# Minibinder design against a bacterial DUF1905 domain-containing protein

Target sequence: MSYRFSAKIWQYKTAGGWYFVSVPERLSKEIRKCNKDLEQGWGRLKARVKTGSSEWDTAIWYDSKMVSYILPLNAPIRRKENLITGMRIVVEVRV

Starting binder sequence: QILAAFQQVDMNDESDLKIARAGLTDQLEDLLEAAKEEPLSPEEEAEIAELRKYIAELIKALEELEKKKAQQ

Predicted starting complex, target first:
């Protein structure tokens, strides 16, 4: 199942924090409802992700407080796609 | 560095722990994927060990929070 959305890049805390986008709440509920049987421990769901010219395997992680999946953006992808905090990107997630 | 980000994690905040775990796990998996193509340097091997250590600490903290909820 493939899901497409736009989200802003945010960084966890400061100084060396990790970078993420959040899947919009409405879409996160749909993803979880449709794929809960595939969910691993702690809300982890394996996914193939595409943004810009990059496509890679990773995971999205459900956080019940945010009512959203969060998607990590690793350093190689950020360098290749020139991604920085506050930038809004279009992301496609295949579960 | 990994230590600087880890030191900012609130070990009593479930969301904070989950975010940190997602970040550290993603870093670890990137290194393990790279290792399939080339032998890792001693520095990279030390980084893997450090990531595994911090991830284990986060998992333990999450399990302790779950125990506290179950006692209520």
């Amino acid at each position: 199942m493939s899901y497409r959305f736009s989200a802003k890049i945010w960084q966890y805390k400061t100084a060396g924090g990790w970078y993420f986008v959040s899947v919009p709440e409405r879409l996160s509920k749909e993803i979880r409802k449709c794929n809960k049987d595939l969910e691993q421990g702690w809300g982890r769901l394996k996914a193939r992700v595409k943004t810009g010219s990059s496509e890679w395997d990773t995971a999205i992680w459900y956080d019940s407080k945010m009512v959203s999946y969060i998607l990590p953006l690793n350093a190689p992808i950020r360098r290749k796609e020139n991604l920085i905090t506050g930038m809004r990107i279009v992301v496609e997630v295949r579960v | 560095q990994i230590l600087a980000a880890f030191q900012q994690v609130d070990m009593n905040d479930e969301s904070d722990l989950k975010i940190a775990r997602a970040g550290l796990t993603d870093q670890l998996e990137d290194l393990l994927e790279a290792a399939k193509e080339e032998p890792l340097s001693p520095e990279e091997e030390a980084e893997i060990a450090e990531l595994r250590k911090y991830i284990a600490e986060l998992i333990k903290a999450l399990e302790e929070l779950e125990k506290k909820k179950a006692q209520q």

Every structure and binding effect described here comes from computer prediction, not from measurement.

## Along helix 2

The first step is K18L, in helix 2 of the binder, where the lysine only grazes the target's W42, Y62 and S64. The substitution is predicted to boost binding, and it enters the working design. The leucine rests against target W61 and D63, while binder V9 gains contact with target W18 and binder Q27 stops packing there. A compact hydrocarbon side chain probably suits the W61 ring better than a flexible, charged one.

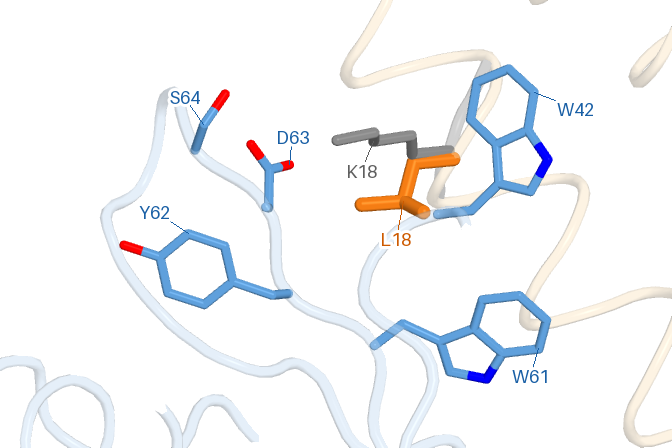
Binder K18L near target W42, W61, Y62, D63 and S64, with the old side chain in gray, the new one in orange and target residues in blue. The close-ups each come from a single predicted structure, whose polar contacts are dashed; the text follows the consensus of the predictions, so the two can differ.

Next, T25I replaces a helix 2 threonine that lies against target W61. Predicted binding diminishes, so the threonine stays. Isoleucine reaches the same ring and nothing new, while binder L18 loses W61, and binder Q8 and V9 lose contacts with target T14 and W18. The larger, nonpolar side chain may nudge the helix out of place.

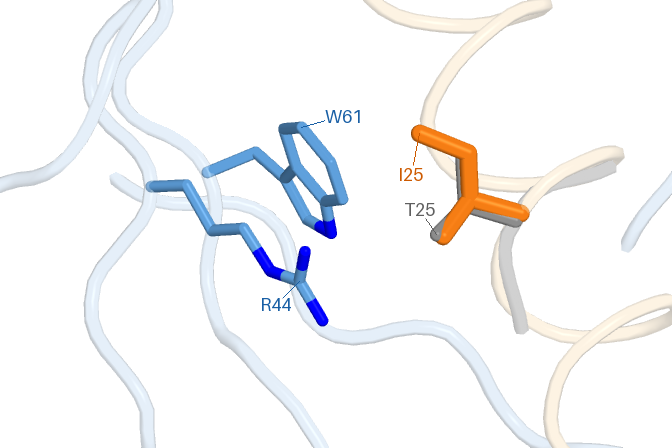
Binder T25I with target R44 and W61.

D16Y and E29Y come together in helix 2. Binder D16 hydrogen-bonds to and lies against target Y12 and forms a salt bridge with target K13; binder E29 pairs with target R44. The combination is predicted to diminish binding sharply and is dropped. No reliable bound arrangement emerges. Losing both charge pairs is a plausible cause, though the substitutions cannot be judged separately.

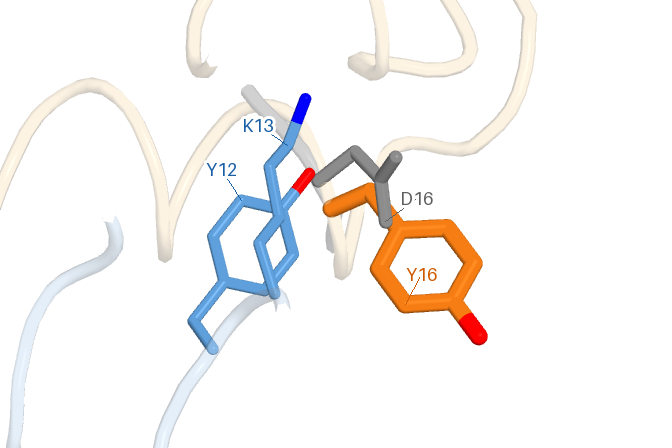
Binder D16Y with target Y12 and K13.

The next step combines F6M, at a helix 1 residue that just brushes target W18, with L18F, at the leucine beside target W61 and D63. Modelled binding diminishes, and neither is kept. Methionine stays marginal. Phenylalanine extends to target Y62 and I70, but binder S15 loses its hydrogen bond to target D63, and binder I19 and R21 lose target I70 and W61. The ring may crowd its neighbours, although F6M could contribute.

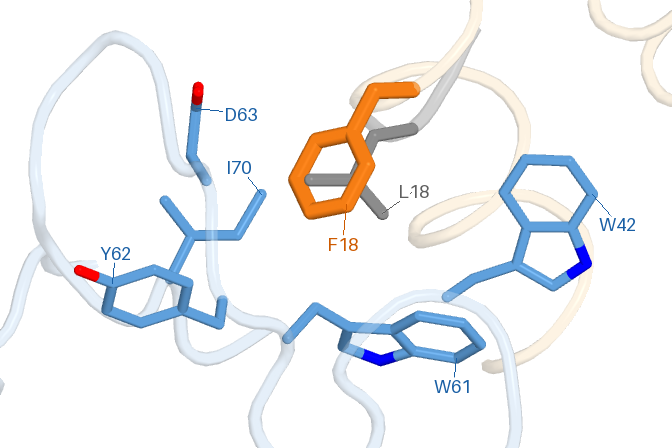
Binder L18F with target W42, W61, Y62, D63 and I70.

## Helix 1 and the target loop around G16

A5W changes a helix 1 alanine that sits against target W18. This is predicted to diminish binding, and alanine remains. The tryptophan spreads over target G16, G17 and W18 and hydrogen-bonds to the backbone of A15 and G16, while binder V9 loses W18. Covering a glycine-rich, probably flexible loop may not repay the cost of fitting so large a ring.

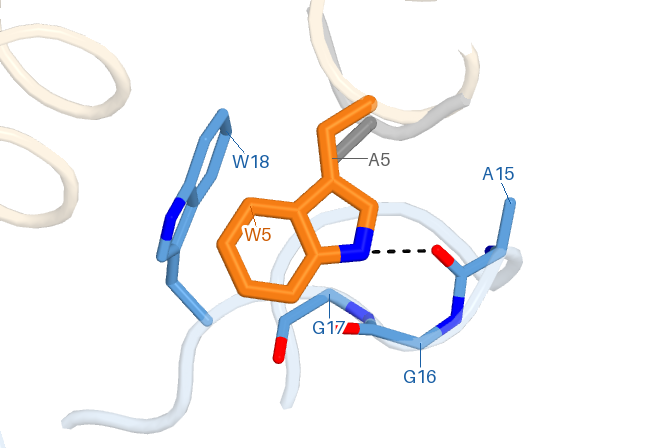
Binder A5W with target A15, G16, G17 and W18.

Binder Q8, also in helix 1, touches target K13 and hydrogen-bonds to the backbone of T14 and A15. With Q8Y, predicted binding is essentially unchanged, and the working design keeps glutamine. Tyrosine lies against target K13 and A15 without those hydrogen bonds, so ring packing seems to make up for the lost polar contacts.

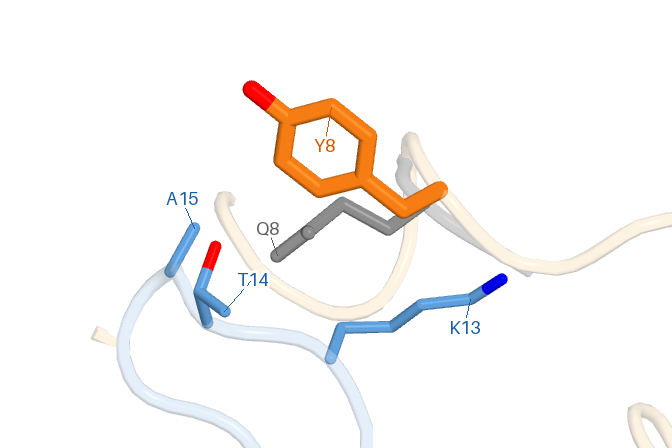
Binder Q8Y with target K13, T14 and A15.

## Beside the target's N74 and W18

D30T alters a helix 2 aspartate that touches and hydrogen-bonds to target N74. A boost in binding is predicted, and T30 joins L18 in the working design. Threonine keeps both interactions and adds target P76, while binder I19 picks up target M66. Its hydroxyl can serve the asparagine while its methyl group offers nonpolar surface to the proline, which likely explains the gain.

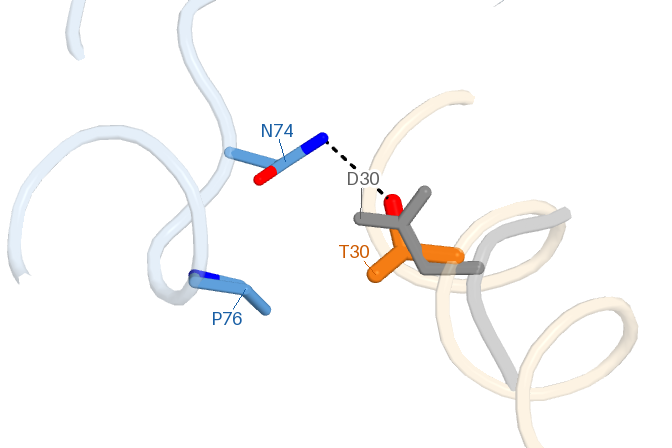
Binder D30T with target N74 and P76.

In the binder loop after helix 1, V9Q replaces a valine that now rests on target Y12. Computed binding diminishes greatly, so valine is retained. Glutamine touches target Y12 and K13, but binder A5, Q8 and S15 lose their packing with target W18, K13 and K65, respectively. A short hydrophobic side chain may be needed to seat this loop and the helices on either side.

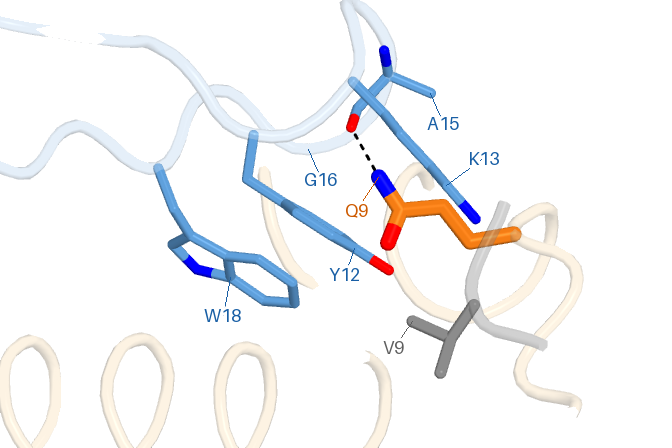
Binder V9Q with target Y12, K13, A15, G16 and W18.

G23A adds a methyl group to helix 2, where glycine makes only faint contact with target W18 and F20. The prediction shows little change in binding, and glycine stays. Alanine meets target W18 and binder D26 gains a hydrogen bond to target N74, but binder S15, I19 and A22 lose target K65, M66 and F20. The gains and losses appear to cancel.

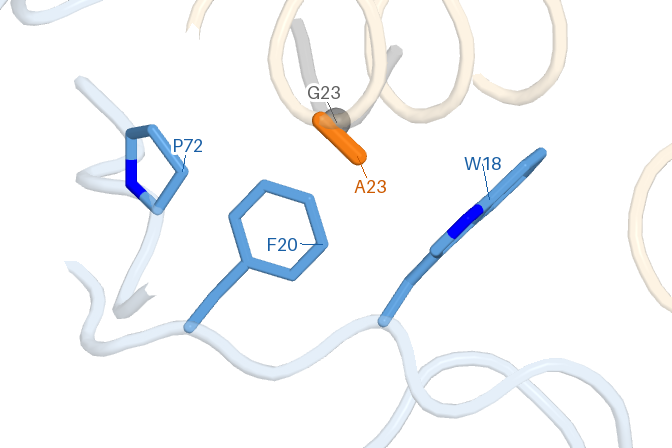
Binder G23A with target W18, F20 and P72.

A5S returns to the helix 1 alanine beside target W18. Binding is predicted to hold about steady, and the substitution is not adopted. Serine keeps that contact and hydrogen-bonds to the backbone of target G17. Taken with A5W, this suggests that small size matters more here than polarity.

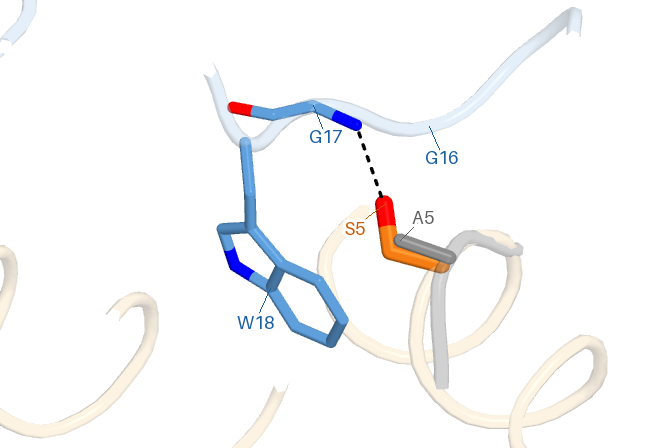
Binder A5S with target G16, G17 and W18.

## Helix 2 and the loop leading into it

L18P and E29K change the binder leucine against target W61 and D63 and the glutamate paired with target R44. Together they are predicted to diminish binding severely, and both are discarded. Proline holds no lasting contact, and lysine hydrogen-bonds to the backbone of target D57 in place of the salt bridge. Binder D13 and S15 also lose their bonds to target K65 and D63. Proline may distort the helix and lysine may be repelled by R44; either could be responsible.

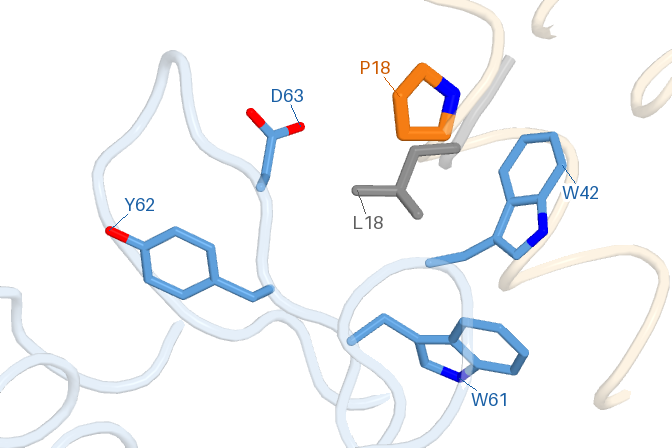
Binder L18P with target W42, W61, Y62 and D63.

Binder D13, in the loop before helix 2, forms a salt bridge with target K65. D13P greatly diminishes predicted binding and is left out. Proline finds no stable partner, and binder V9, S15 and I19 lose target Y12, K65 and M66. Removing the charge and restricting the backbone may both unsettle the start of the helix.

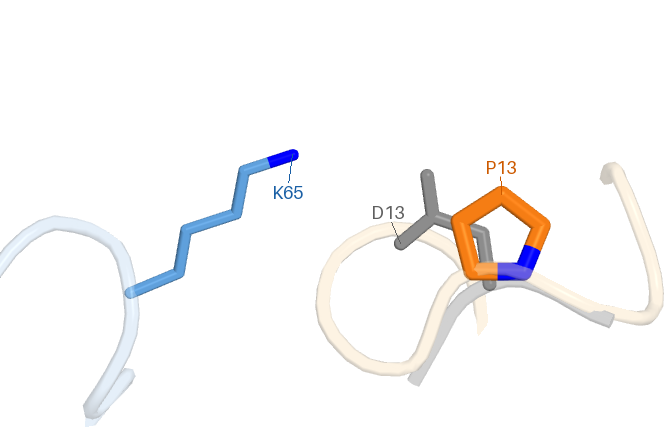
Binder D13P with target K65.

T25D revisits the binder threonine against target W61. Modelled binding stays about level, and threonine is kept. Aspartate still touches W61 and forms a salt bridge with target R44, but binder S15, I19 and T30 lose packing with target K65, M66 and N74, perhaps offsetting the gain. Alongside T25I, this points to a preference for small polar side chains here.

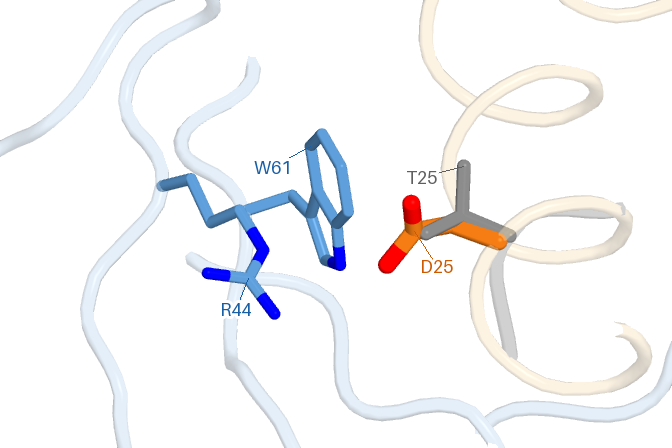
Binder T25D with target R44 and W61.

D13W is paired with A22Y, replacing the binder aspartate that binds target K65 and a helix 2 alanine set against target F20 and W61. The predicted result is sharply diminished binding, and the working design stands. The model cannot place this binder on the target with confidence. The lost salt bridge, a bulky ring in a tight spot, or both could be the cause.

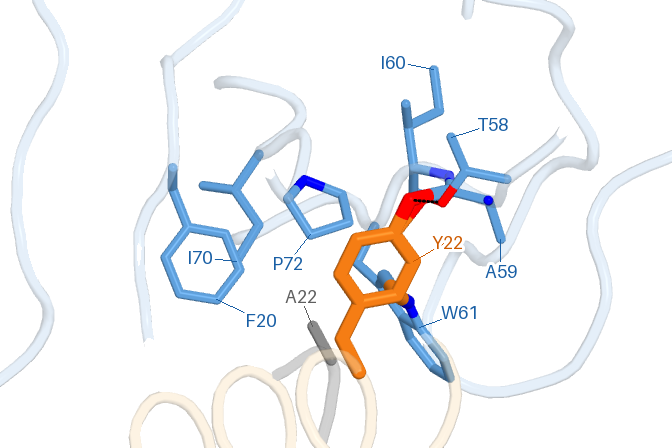
Binder A22Y with target F20, T58, A59, I60, W61, I70 and P72.

R21I shortens a helix 2 side chain that lies along target W42 and W61. It is predicted to leave binding much the same, so arginine remains. Isoleucine keeps W61 and gives up W42, suggesting that neither the positive charge nor the longer reach is essential.

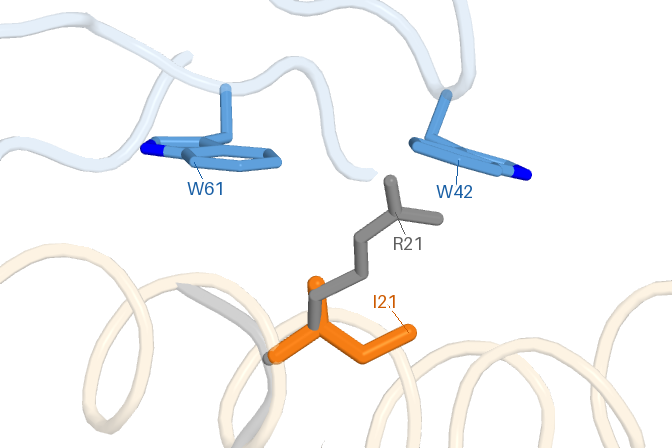
Binder R21I with target W42 and W61.

A22F changes only the binder alanine against target F20 and W61. Expected binding diminishes steeply, and alanine is retained. Phenylalanine keeps those partners and also reaches target W42, R44, A59, I60, I70 and P72, yet binder V9, L18 and I19 lose target Y12, D63 and W10. The ring probably wedges the helix away from its close fit, which would also be consistent with the step containing A22Y.

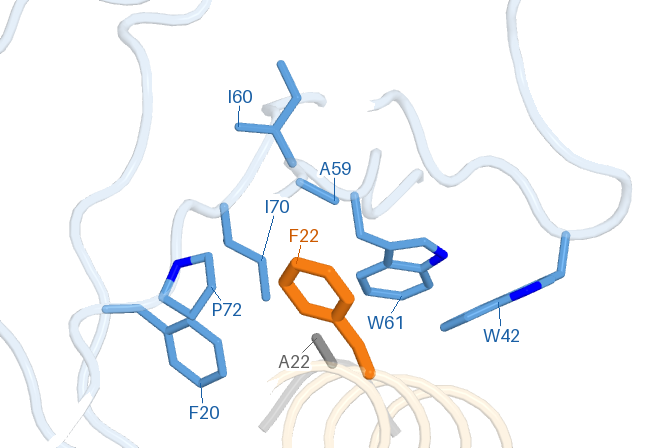
Binder A22F with target F20, W42, A59, I60, W61, I70 and P72.

## Around the target's W42 and R44

Q1S and L62M are made together. Binder Q1, at the N-terminus, hardly reaches target G16, and binder L62, in helix 3, leans on target W42. The pair is predicted to boost binding, and both enter the working design. Serine remains peripheral and methionine keeps W42. Binder L17 now meets W42 too, and binder Q8 gains a backbone hydrogen bond with target Y12, while binder V9 and I19 lose target Y12 and M66. Flexible methionine may fit the tryptophan better, but neither substitution can be credited alone.

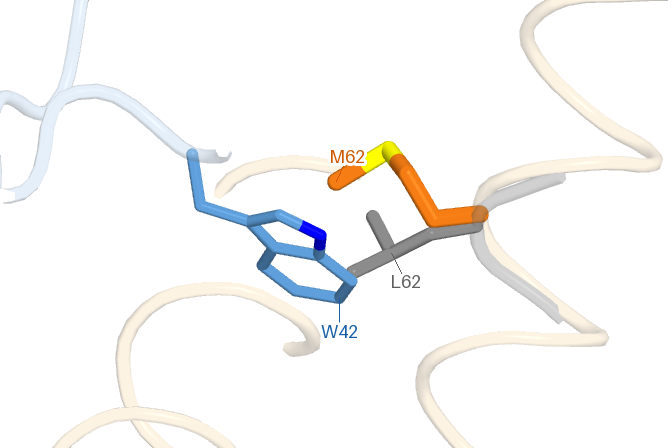
Binder L62M with target W42.

E29D shortens the helix 2 glutamate paired with target R44. No appreciable change in binding is predicted, and glutamate stays. Aspartate preserves the salt bridge, so the charge seems to matter more than side-chain length.

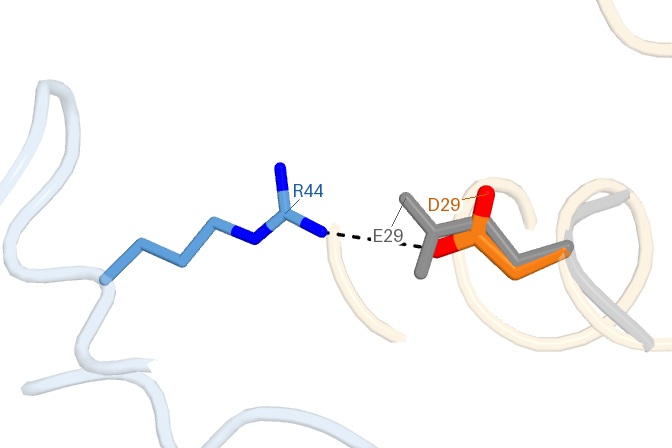
Binder E29D with target R44.

## What the target wants from a binder

The best design overall carries Q1S, K18L, D30T and L62M. It is predicted to bind far better than the starting design, with a confidently modelled interface.

Final binder sequence: SILAAFQQVDMNDESDLLIARAGLTDQLETLLEAAKEEPLSPEEEAEIAELRKYIAELIKAMEELEKKKAQQ

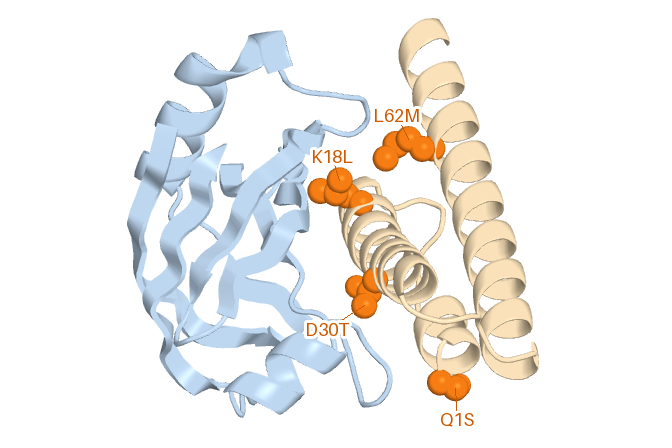
The final complex, with the target in pale blue, the binder in pale orange and side chains that differ from the start as orange spheres.

The predictions favor a helix 2 that fits closely against the target's aromatic residues. Binder position 18 suits a medium-sized hydrophobic residue such as leucine beside target W61, and position 22 suits a small one such as alanine against target F20 and W61. Binder I19 covers target W10, Y12, F20 and I70, while A20, L24 and Q27 meet target W18, though none of these is varied. Valine is favored over glutamine at binder position 9. Binder L17, I59 and M62 gather around target W42, with methionine supported only in combination with S1.

Around this core, the predictions favor keeping acidic residues at binder positions 13, 16 and 29, opposite target K65, K13 and R44. Every step that removes one of these charges greatly diminishes predicted binding, although none isolates the charge itself. Threonine is preferred at binder position 30, near target N74 and P76, with a small residue at 5 and a small polar one at 25. Binder positions 8, 21 and 23 tolerate the alternatives tried.

The predictions argue against large rings at binder positions 5 and 22, and possibly 18, and against proline at 13 and probably 18. A side chain that touches more of this target can still lower predicted binding, apparently by displacing the contacts around it.